# Interface edits in a nanobody designed against a peptidoglycan binding-like domain

Target, a peptidoglycan binding-like domain-containing protein from Candidatus Nealsonbacteria bacterium: MTIEELKVKIAEISAFIAQLKAQIAQLLEKEVTEEIPANYRFTINLEYGQTNDDVRYLQIFLKAQGQEIYPEGIVSGWFGPLTKKAVIHFQEKYAQDILVPWELTAGTGFVGQTTRDKINEILGN

Starting nanobody, numbered sequentially along the chain: QVQLVESGGGLVQVGGSLRLSCVVSGSTPPRYIMGWYRQAPGKRREMVADIGTNGYTAYAGSVKGRFTISRDNAKKTSYLQMNNVKPEDTGVYYCRLYTTDDYWGQGTQVTVSS

This is the structural model for those sequences.
């Protein structure tokens, strides 16, 4: 193996190492992003336009409820249109507990008192 | 098409009482939630109380036992009775009407003075 061939191989290995480090960073970020802290409770209202960790935990929860609830499954920490639709689907699935106390028949997309109570119940907190 | 008009804001002394009103005009669905929210300077807008068409209520912990939300469905009006007010109750109070759609009033200032 020539000196030039060794230099090319070092460059390829260096590029591969950089790629693996980037993949490790993405996996670590995804693992943190996909986790709700133990004993976490939803204690504040969440709604369209908010960006925070409470919204990120909501998205993790909604993703875990399955494809009928949150087919996109995006965990961004931003309460956008897809998160709102997922909340509506969740509220309509659990209408008896979430909507009926208010005499509503359609989901609001607001994570208010009865929605938070149902989420916390499912989480066991 | 739906419009909300708050009234009853103003200056109130610590420990005093104030009653806010919100009148809804325009075409509304048969069932909706009316709410009161407030925003202090430099803070995020926060829920104070919600009331459903059937009278079901929810309150923020900071106002339970002091504030009472009510509504008159025939007049399309919600009320927030604020008793034993504290300095931290100072802010702009917004009326909200929501179901799948979401409407806000312009707000009314409440200032609690010592």
């Amino acid at each position: 193996m020539t000196i030039e061939e060794l230099k090319v191989k070092i460059a390829e290995i260096s590029a591969f190492i950089a790629q693996l480090k980037a993949q490790i960073a993405q996996l670590l970020e995804k693992e943190v992003t996909e986790e709700i802290p133990a004993n976490y409770r939803f204690t504040i209202n969440l709604e369209y336009g908010q960006t925070n960790d409470d919204v990120r935990y909501l998205q993790i929860f909604l993703k875990a409820q399955g494809q009928e609830i949150y087919p996109e499954g995006i965990v961004s920490g931003w309460f956008g249109p897809l998160t709102k639709k997922a909340v509506i689907h969740f509220q309509e699935k659990y209408a008896q507990d979430i909507l009926v106390p208010w005499e509503l028949t359609a989901g609001t997309g607001f994570v208010g008192q009865t929605t938070r109570d149902k989420i916390n119940e499912i989480l066991g907190n | 098409q739906v419009q909300l008009v708050e009234s009853g804001g103003g200056l109130v002394q610590v420990g005093g009482s104030l009653r806010l009103s919100c009148v809804v005009s325009g075409s509304t669905p048969p069932r909706y939630i009316m709410g009161w929210y407030r925003q202090a300077p430099g803070k995020r807008r926060e829920m104070v109380a919600d009331i459903g068409t059937n009278g079901y209520t929810a309150y923020a912990g900071s106002v339970k036992g002091r504030f009472t939300i009510s509504r008159d469905n025939a007049k399309k009006t919600s009320y927030l009775q604020m008793n034993n007010v504290k300095p931290e109750d100072t802010g702009v109070y917004y009326c909200r009407l929501y179901t799948t759609d979401d409407y806000w009033g312009q707000g009314t200032q409440v200032t609690v003075s010592s």

All structures and binding outcomes described here were computed, not measured.

## Asp102 to Ser

The binder's Asp102, in CDR3, lay near the like-charged Glu47 of the target. Replacing it with Ser was predicted to boost binding. Ser102 made no lasting target contact, but the backbone of binder Thr100 gained a hydrogen bond to target Lys84. Removing the charge probably relieved repulsion, and this design became the current lead.

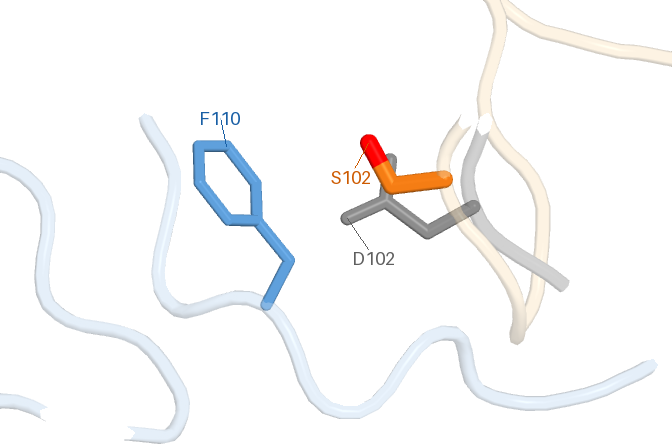
Asp102 to Ser near target Phe110, with the old side chain in gray, the new one in orange and target residues in blue. The close-ups each come from a single predicted structure, whose polar contacts are dashed; a bond that most other predictions lack is treated as absent in the text.

## Arg31 to Asn and Tyr56 to Leu

In CDR1, Arg31 formed a salt bridge with target Glu103 and hydrogen-bonded to its backbone. In CDR2, Tyr56 rested against target Pro101, Trp102 and Thr114. The double edit gave a poorer predicted binder than the current lead. Asn31 kept the hydrogen bond but not the salt bridge, and Leu56 no longer reached Thr114. Either change could have been responsible.

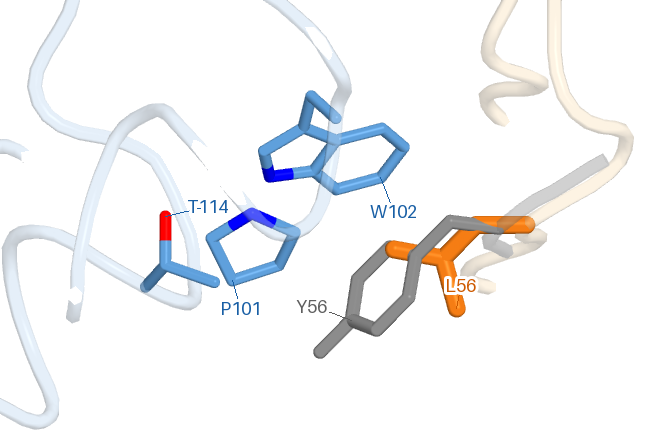
Tyr56 to Leu, with target Pro101, Trp102 and Thr114.

## Tyr98 to Ala

Tyr98, in CDR3, lay against target Phe110. Shortening it to Ala caused a large predicted loss. The complex could not be modelled reliably, plausibly because a methyl group could not replace the contact between aromatic rings.

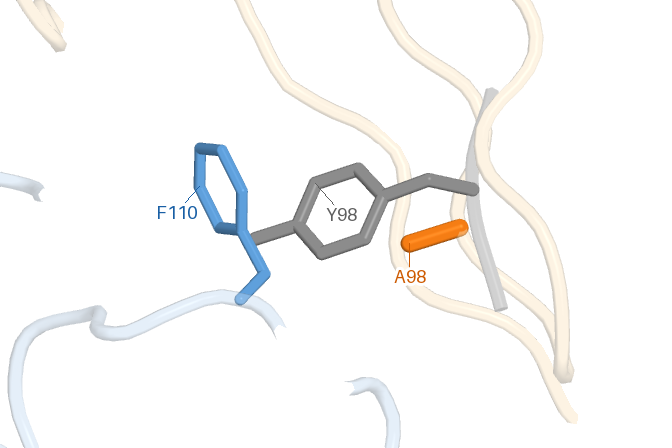
Tyr98 to Ala, with target Phe110.

## Asn54 to Asp

Asn54, in CDR2, hydrogen-bonded to the backbone of target Pro101 and touched Glu103. Asp here was predicted to diminish binding sharply, and no dependable binding mode emerged. Although similar in shape, Asp lacked the amide hydrogen-bond donor and probably placed a repulsive charge beside Glu103.

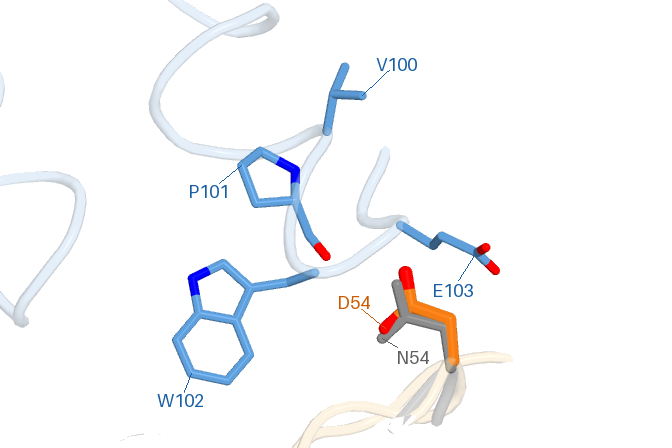
Asn54 to Asp, laid onto the earlier design's pose, with target Val100, Pro101, Trp102 and Glu103.

## Asn54 to Arg and Thr99 to Asn

Asn54 contacted target Pro101 and Glu103, while Thr99 in CDR3 only grazed target Thr108. Together these edits produced a large predicted gain, and the current lead took on both.

Arg54 gave up the hydrogen bond to Pro101 but formed a salt bridge with Glu103, and binder Arg31 lost its hydrogen bond to the Glu103 backbone. Asn99 brushed target Leu104, Gly107 and Thr108. A favorable charge pairing at position 54 would fit the earlier result with Asp, although neither edit was tested alone.

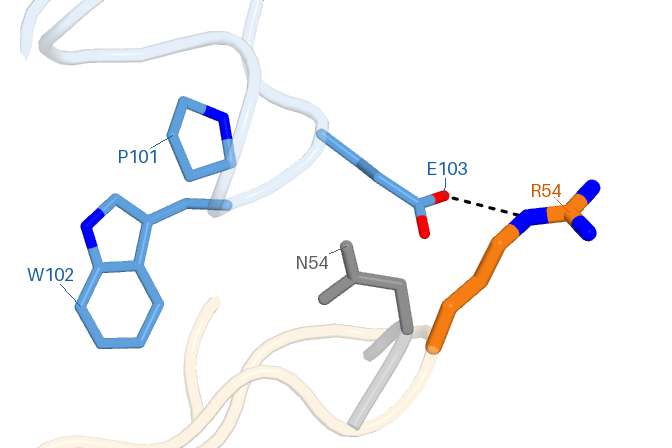
Asn54 to Arg, with target Pro101, Trp102 and Glu103.

## Arg31 to Lys and Arg96 to Lys

In the current lead, Arg31 leaned against target Glu103, and Arg96 in CDR3 formed a salt bridge with target Glu47. With Lys at both positions, the design was a much poorer predicted binder. Lys31 gained a salt bridge to Glu103, but Lys96 made only glancing contact with Glu47 and Phe110. The hydrogen bond from binder Thr100 to target Lys84 also disappeared. The losses around CDR3 may have outweighed the new pairing.

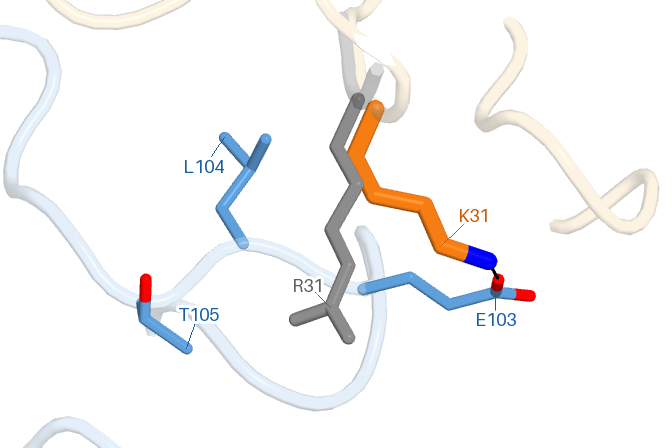
Arg31 to Lys, with target Glu103, Leu104 and Thr105.

## Arg96 to Lys

This design changed only Arg96, the salt-bridge partner of target Glu47. A large predicted loss followed. Lys96 again merely skimmed Glu47 and Phe110, so this edit could by itself account for the preceding result. Positive charge alone appeared insufficient, and the site probably needed the longer reach and broad guanidinium group of Arg.

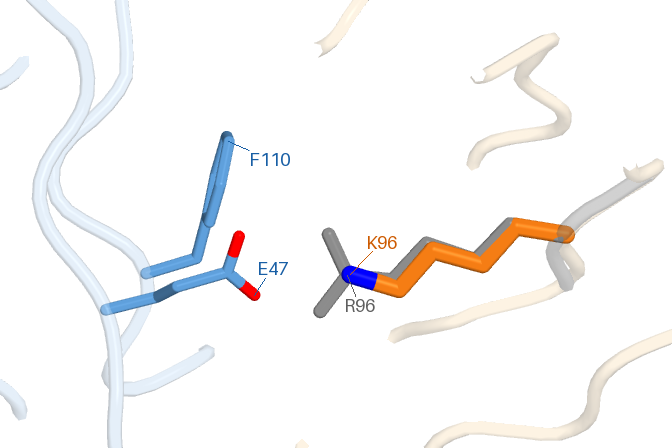
Arg96 to Lys, with target Glu47 and Phe110.

## Tyr56 to Arg

Tyr56 spanned target Pro101, Trp102 and Thr114. Exchanging it for Arg was predicted to diminish binding. Arg56 retained Pro101 and Trp102 but lost Thr114, suggesting that a long, flexible side chain covered this surface less fully than an aromatic ring.

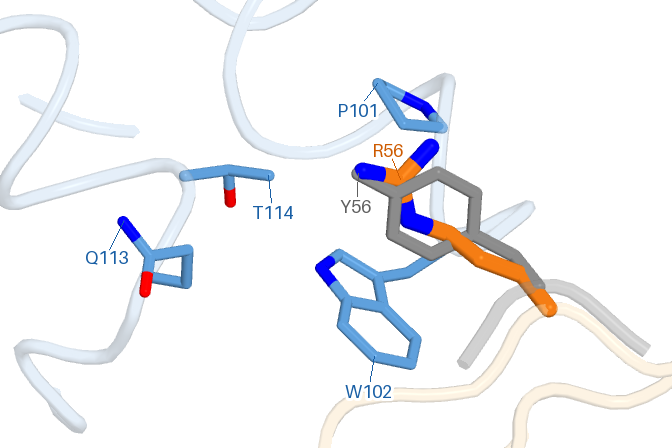
Tyr56 to Arg, with target Pro101, Trp102, Gln113 and Thr114.

## Arg31 to Lys and Ile51 to Trp

Arg31 touched target Glu103, whereas Ile51 in CDR2 had only marginal contact with target Trp102. The combination was a far poorer predicted binder, and its placement on the target was uncertain. The bulky Trp may have distorted CDR2, but no contacts were available to explain the result or separate the edits.

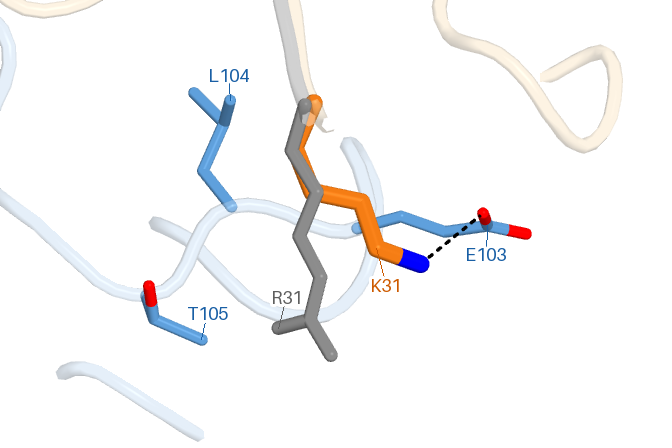
Arg31 to Lys, with target Glu103, Leu104 and Thr105.

## Asp50 to Ile

Asp50, in CDR2, sat against target Trp102. Introducing Ile brought a large predicted loss and left the complex poorly defined. A hydrophobic residue might seem suited to a Trp neighbor, but the branched shape or the missing carboxylate may have disturbed the fit.

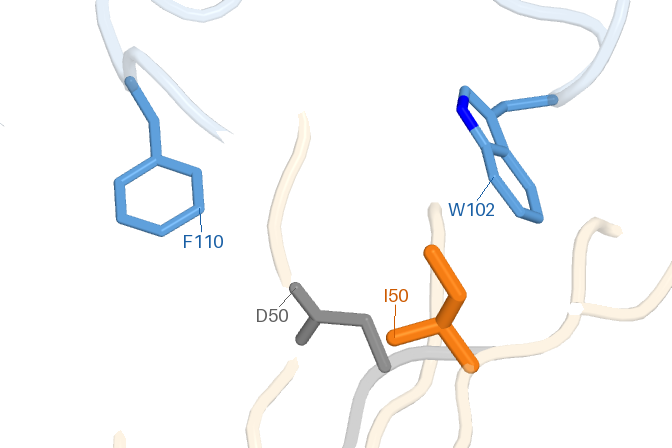
Asp50 to Ile, with target Trp102 and Phe110.

## Tyr56 to Met and Asn99 to Leu

Tyr56 covered target Pro101, Trp102 and Thr114, and Asn99 lightly touched target Leu104, Gly107 and Thr108. This pair of edits was predicted to diminish binding greatly. No reliable complex was obtained, so the cost of removing the ring could not be distinguished from that of removing the polar amide.

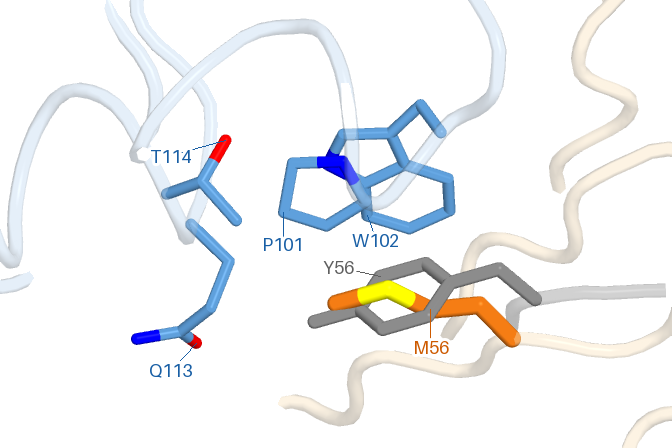
Tyr56 to Met, with target Pro101, Trp102, Gln113 and Thr114.

## Ile33 to Glu and Asp50 to Ser

Ile33, in CDR1, nestled against target Trp102 and Leu104, and Asp50 also met Trp102. Editing both gave a much poorer predicted binder with no well-defined position on the target. Glu would have brought a charge to a hydrophobic patch, and Ser would have offered Trp102 less surface. Either could have contributed.

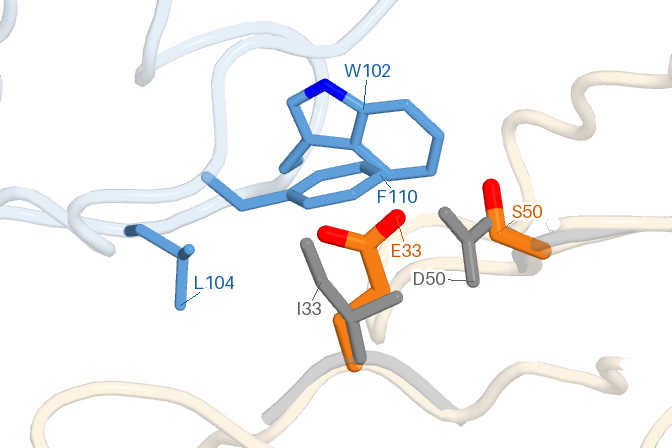
Ile33 to Glu and Asp50 to Ser, laid onto the earlier design's pose, with target Trp102, Leu104 and Phe110.

## Tyr56 to Val

Val was substituted for the Tyr56 ring that lay across target Pro101, Trp102 and Thr114. The predicted loss was large. Val56 kept only Trp102, probably because it was too short to reach the rest of the patch.

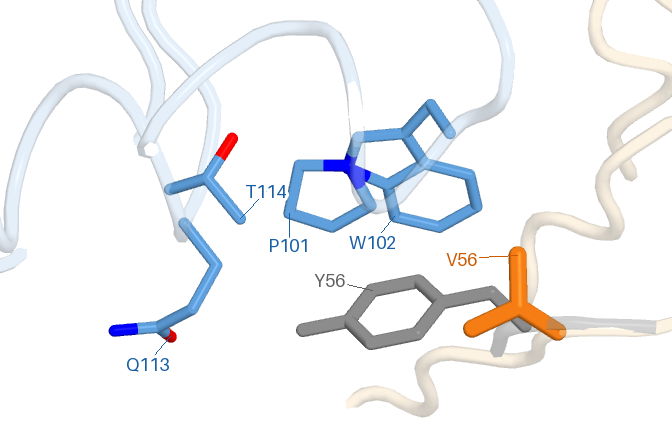
Tyr56 to Val, with target Pro101, Trp102, Gln113 and Thr114.

## Ile51 to Leu and Tyr56 to Glu

Ile51 scarcely reached target Trp102, while Tyr56 contacted it along with Pro101 and Thr114. The resulting design was a far poorer predicted binder, and its binding mode was unresolved. Exchanging the ring for a carboxylate seemed the likelier cause, although the more conservative Leu51 could not be excluded.

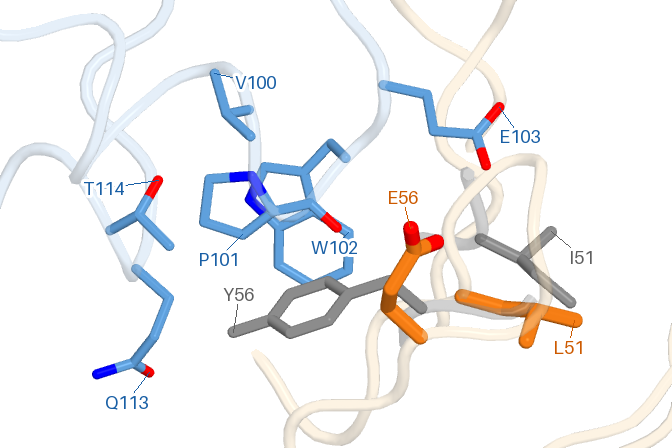
Tyr56 to Glu and Ile51 to Leu, with target Val100, Pro101, Trp102, Glu103, Gln113 and Thr114.

## Ile33 to Thr and Tyr56 to Ile

Ile33 and Tyr56 shared target Trp102, with Ile33 also touching Leu104 and Tyr56 touching Pro101 and Thr114. These edits were predicted to diminish binding steeply, and the nanobody could not be placed with confidence. Both side chains became smaller, which may have left Trp102 poorly enclosed.

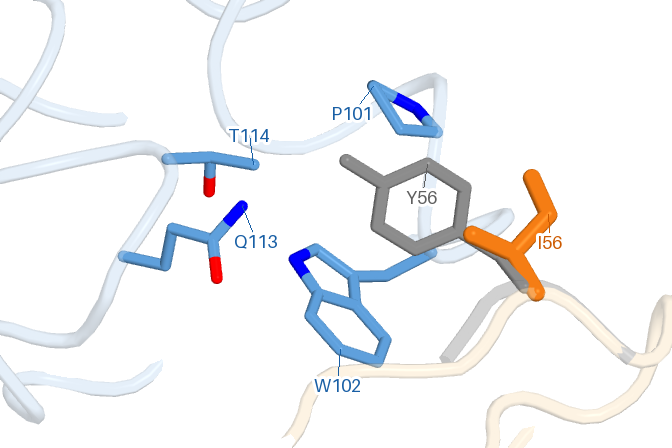
Tyr56 to Ile, laid onto the earlier design's pose, with target Pro101, Trp102, Gln113 and Thr114.

## Arg31 to Lys and Tyr56 to Ile

Arg31 bordered target Glu103, and Tyr56 bridged target Pro101, Trp102 and Thr114. The two edits yielded a large predicted loss relative to the current lead. Lys31 formed a salt bridge with Glu103, while Ile56 kept Pro101 and Trp102 but missed Thr114. The pattern resembled other replacements of Tyr56, though Lys31 was never assessed alone.

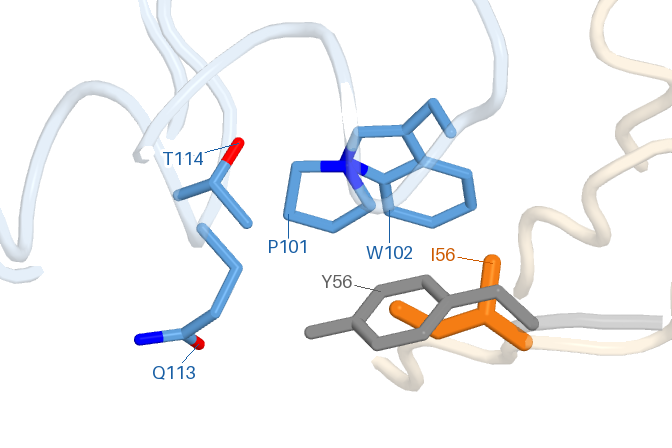
Tyr56 to Ile, with target Pro101, Trp102, Gln113 and Thr114.

## The final design and the target's preferences

The best design carried Asn54 to Arg, Thr99 to Asn and Asp102 to Ser. It was a much better predicted binder than the starting nanobody, and its interface was modelled with confidence.

Final sequence: QVQLVESGGGLVQVGGSLRLSCVVSGSTPPRYIMGWYRQAPGKRREMVADIGTRGYTAYAGSVKGRFTISRDNAKKTSYLQMNNVKPEDTGVYYCRLYNTDSYWGQGTQVTVSS

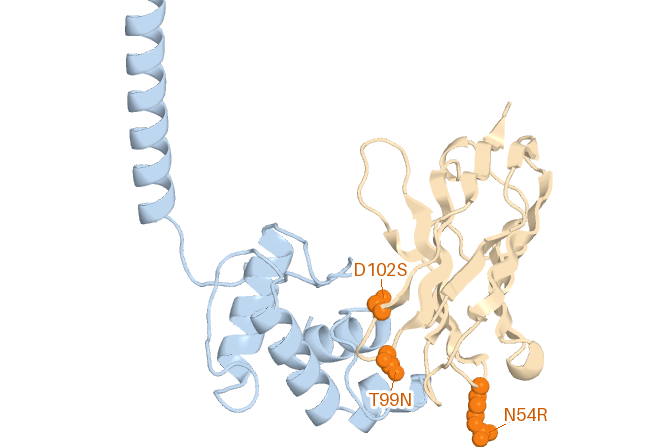
The whole final complex, with the target in pale blue, the binder in pale orange and side chains that differ from the start as orange spheres.

The predictions favored close coverage of the helical patch around target Trp102. Binder Tyr56 reached from Pro101 to Thr114, and every design that replaced it fared worse, although no other aromatic residue was tried. Asp50 was preferred to Ile beside Trp102. Hydrophobic Ile33 and small Ala58 also lined this patch, but the former was edited only in pairs and the latter not at all.

At the target's loops, the predictions favored an aromatic Tyr98 against Thr108 and Phe110, with framework Tyr37 also meeting Phe110. Binder Thr100 added hydrogen bonds to target Lys84 and the Gly107 backbone. The acidic target residues were best matched by arginines: Arg96 at Glu47 and, in a design that also carried Asn99, Arg54 at Glu103.

The predictions argued against negative charge at binder positions 54 and 102, Lys in place of Arg96, and removal of the rings at positions 56 and 98.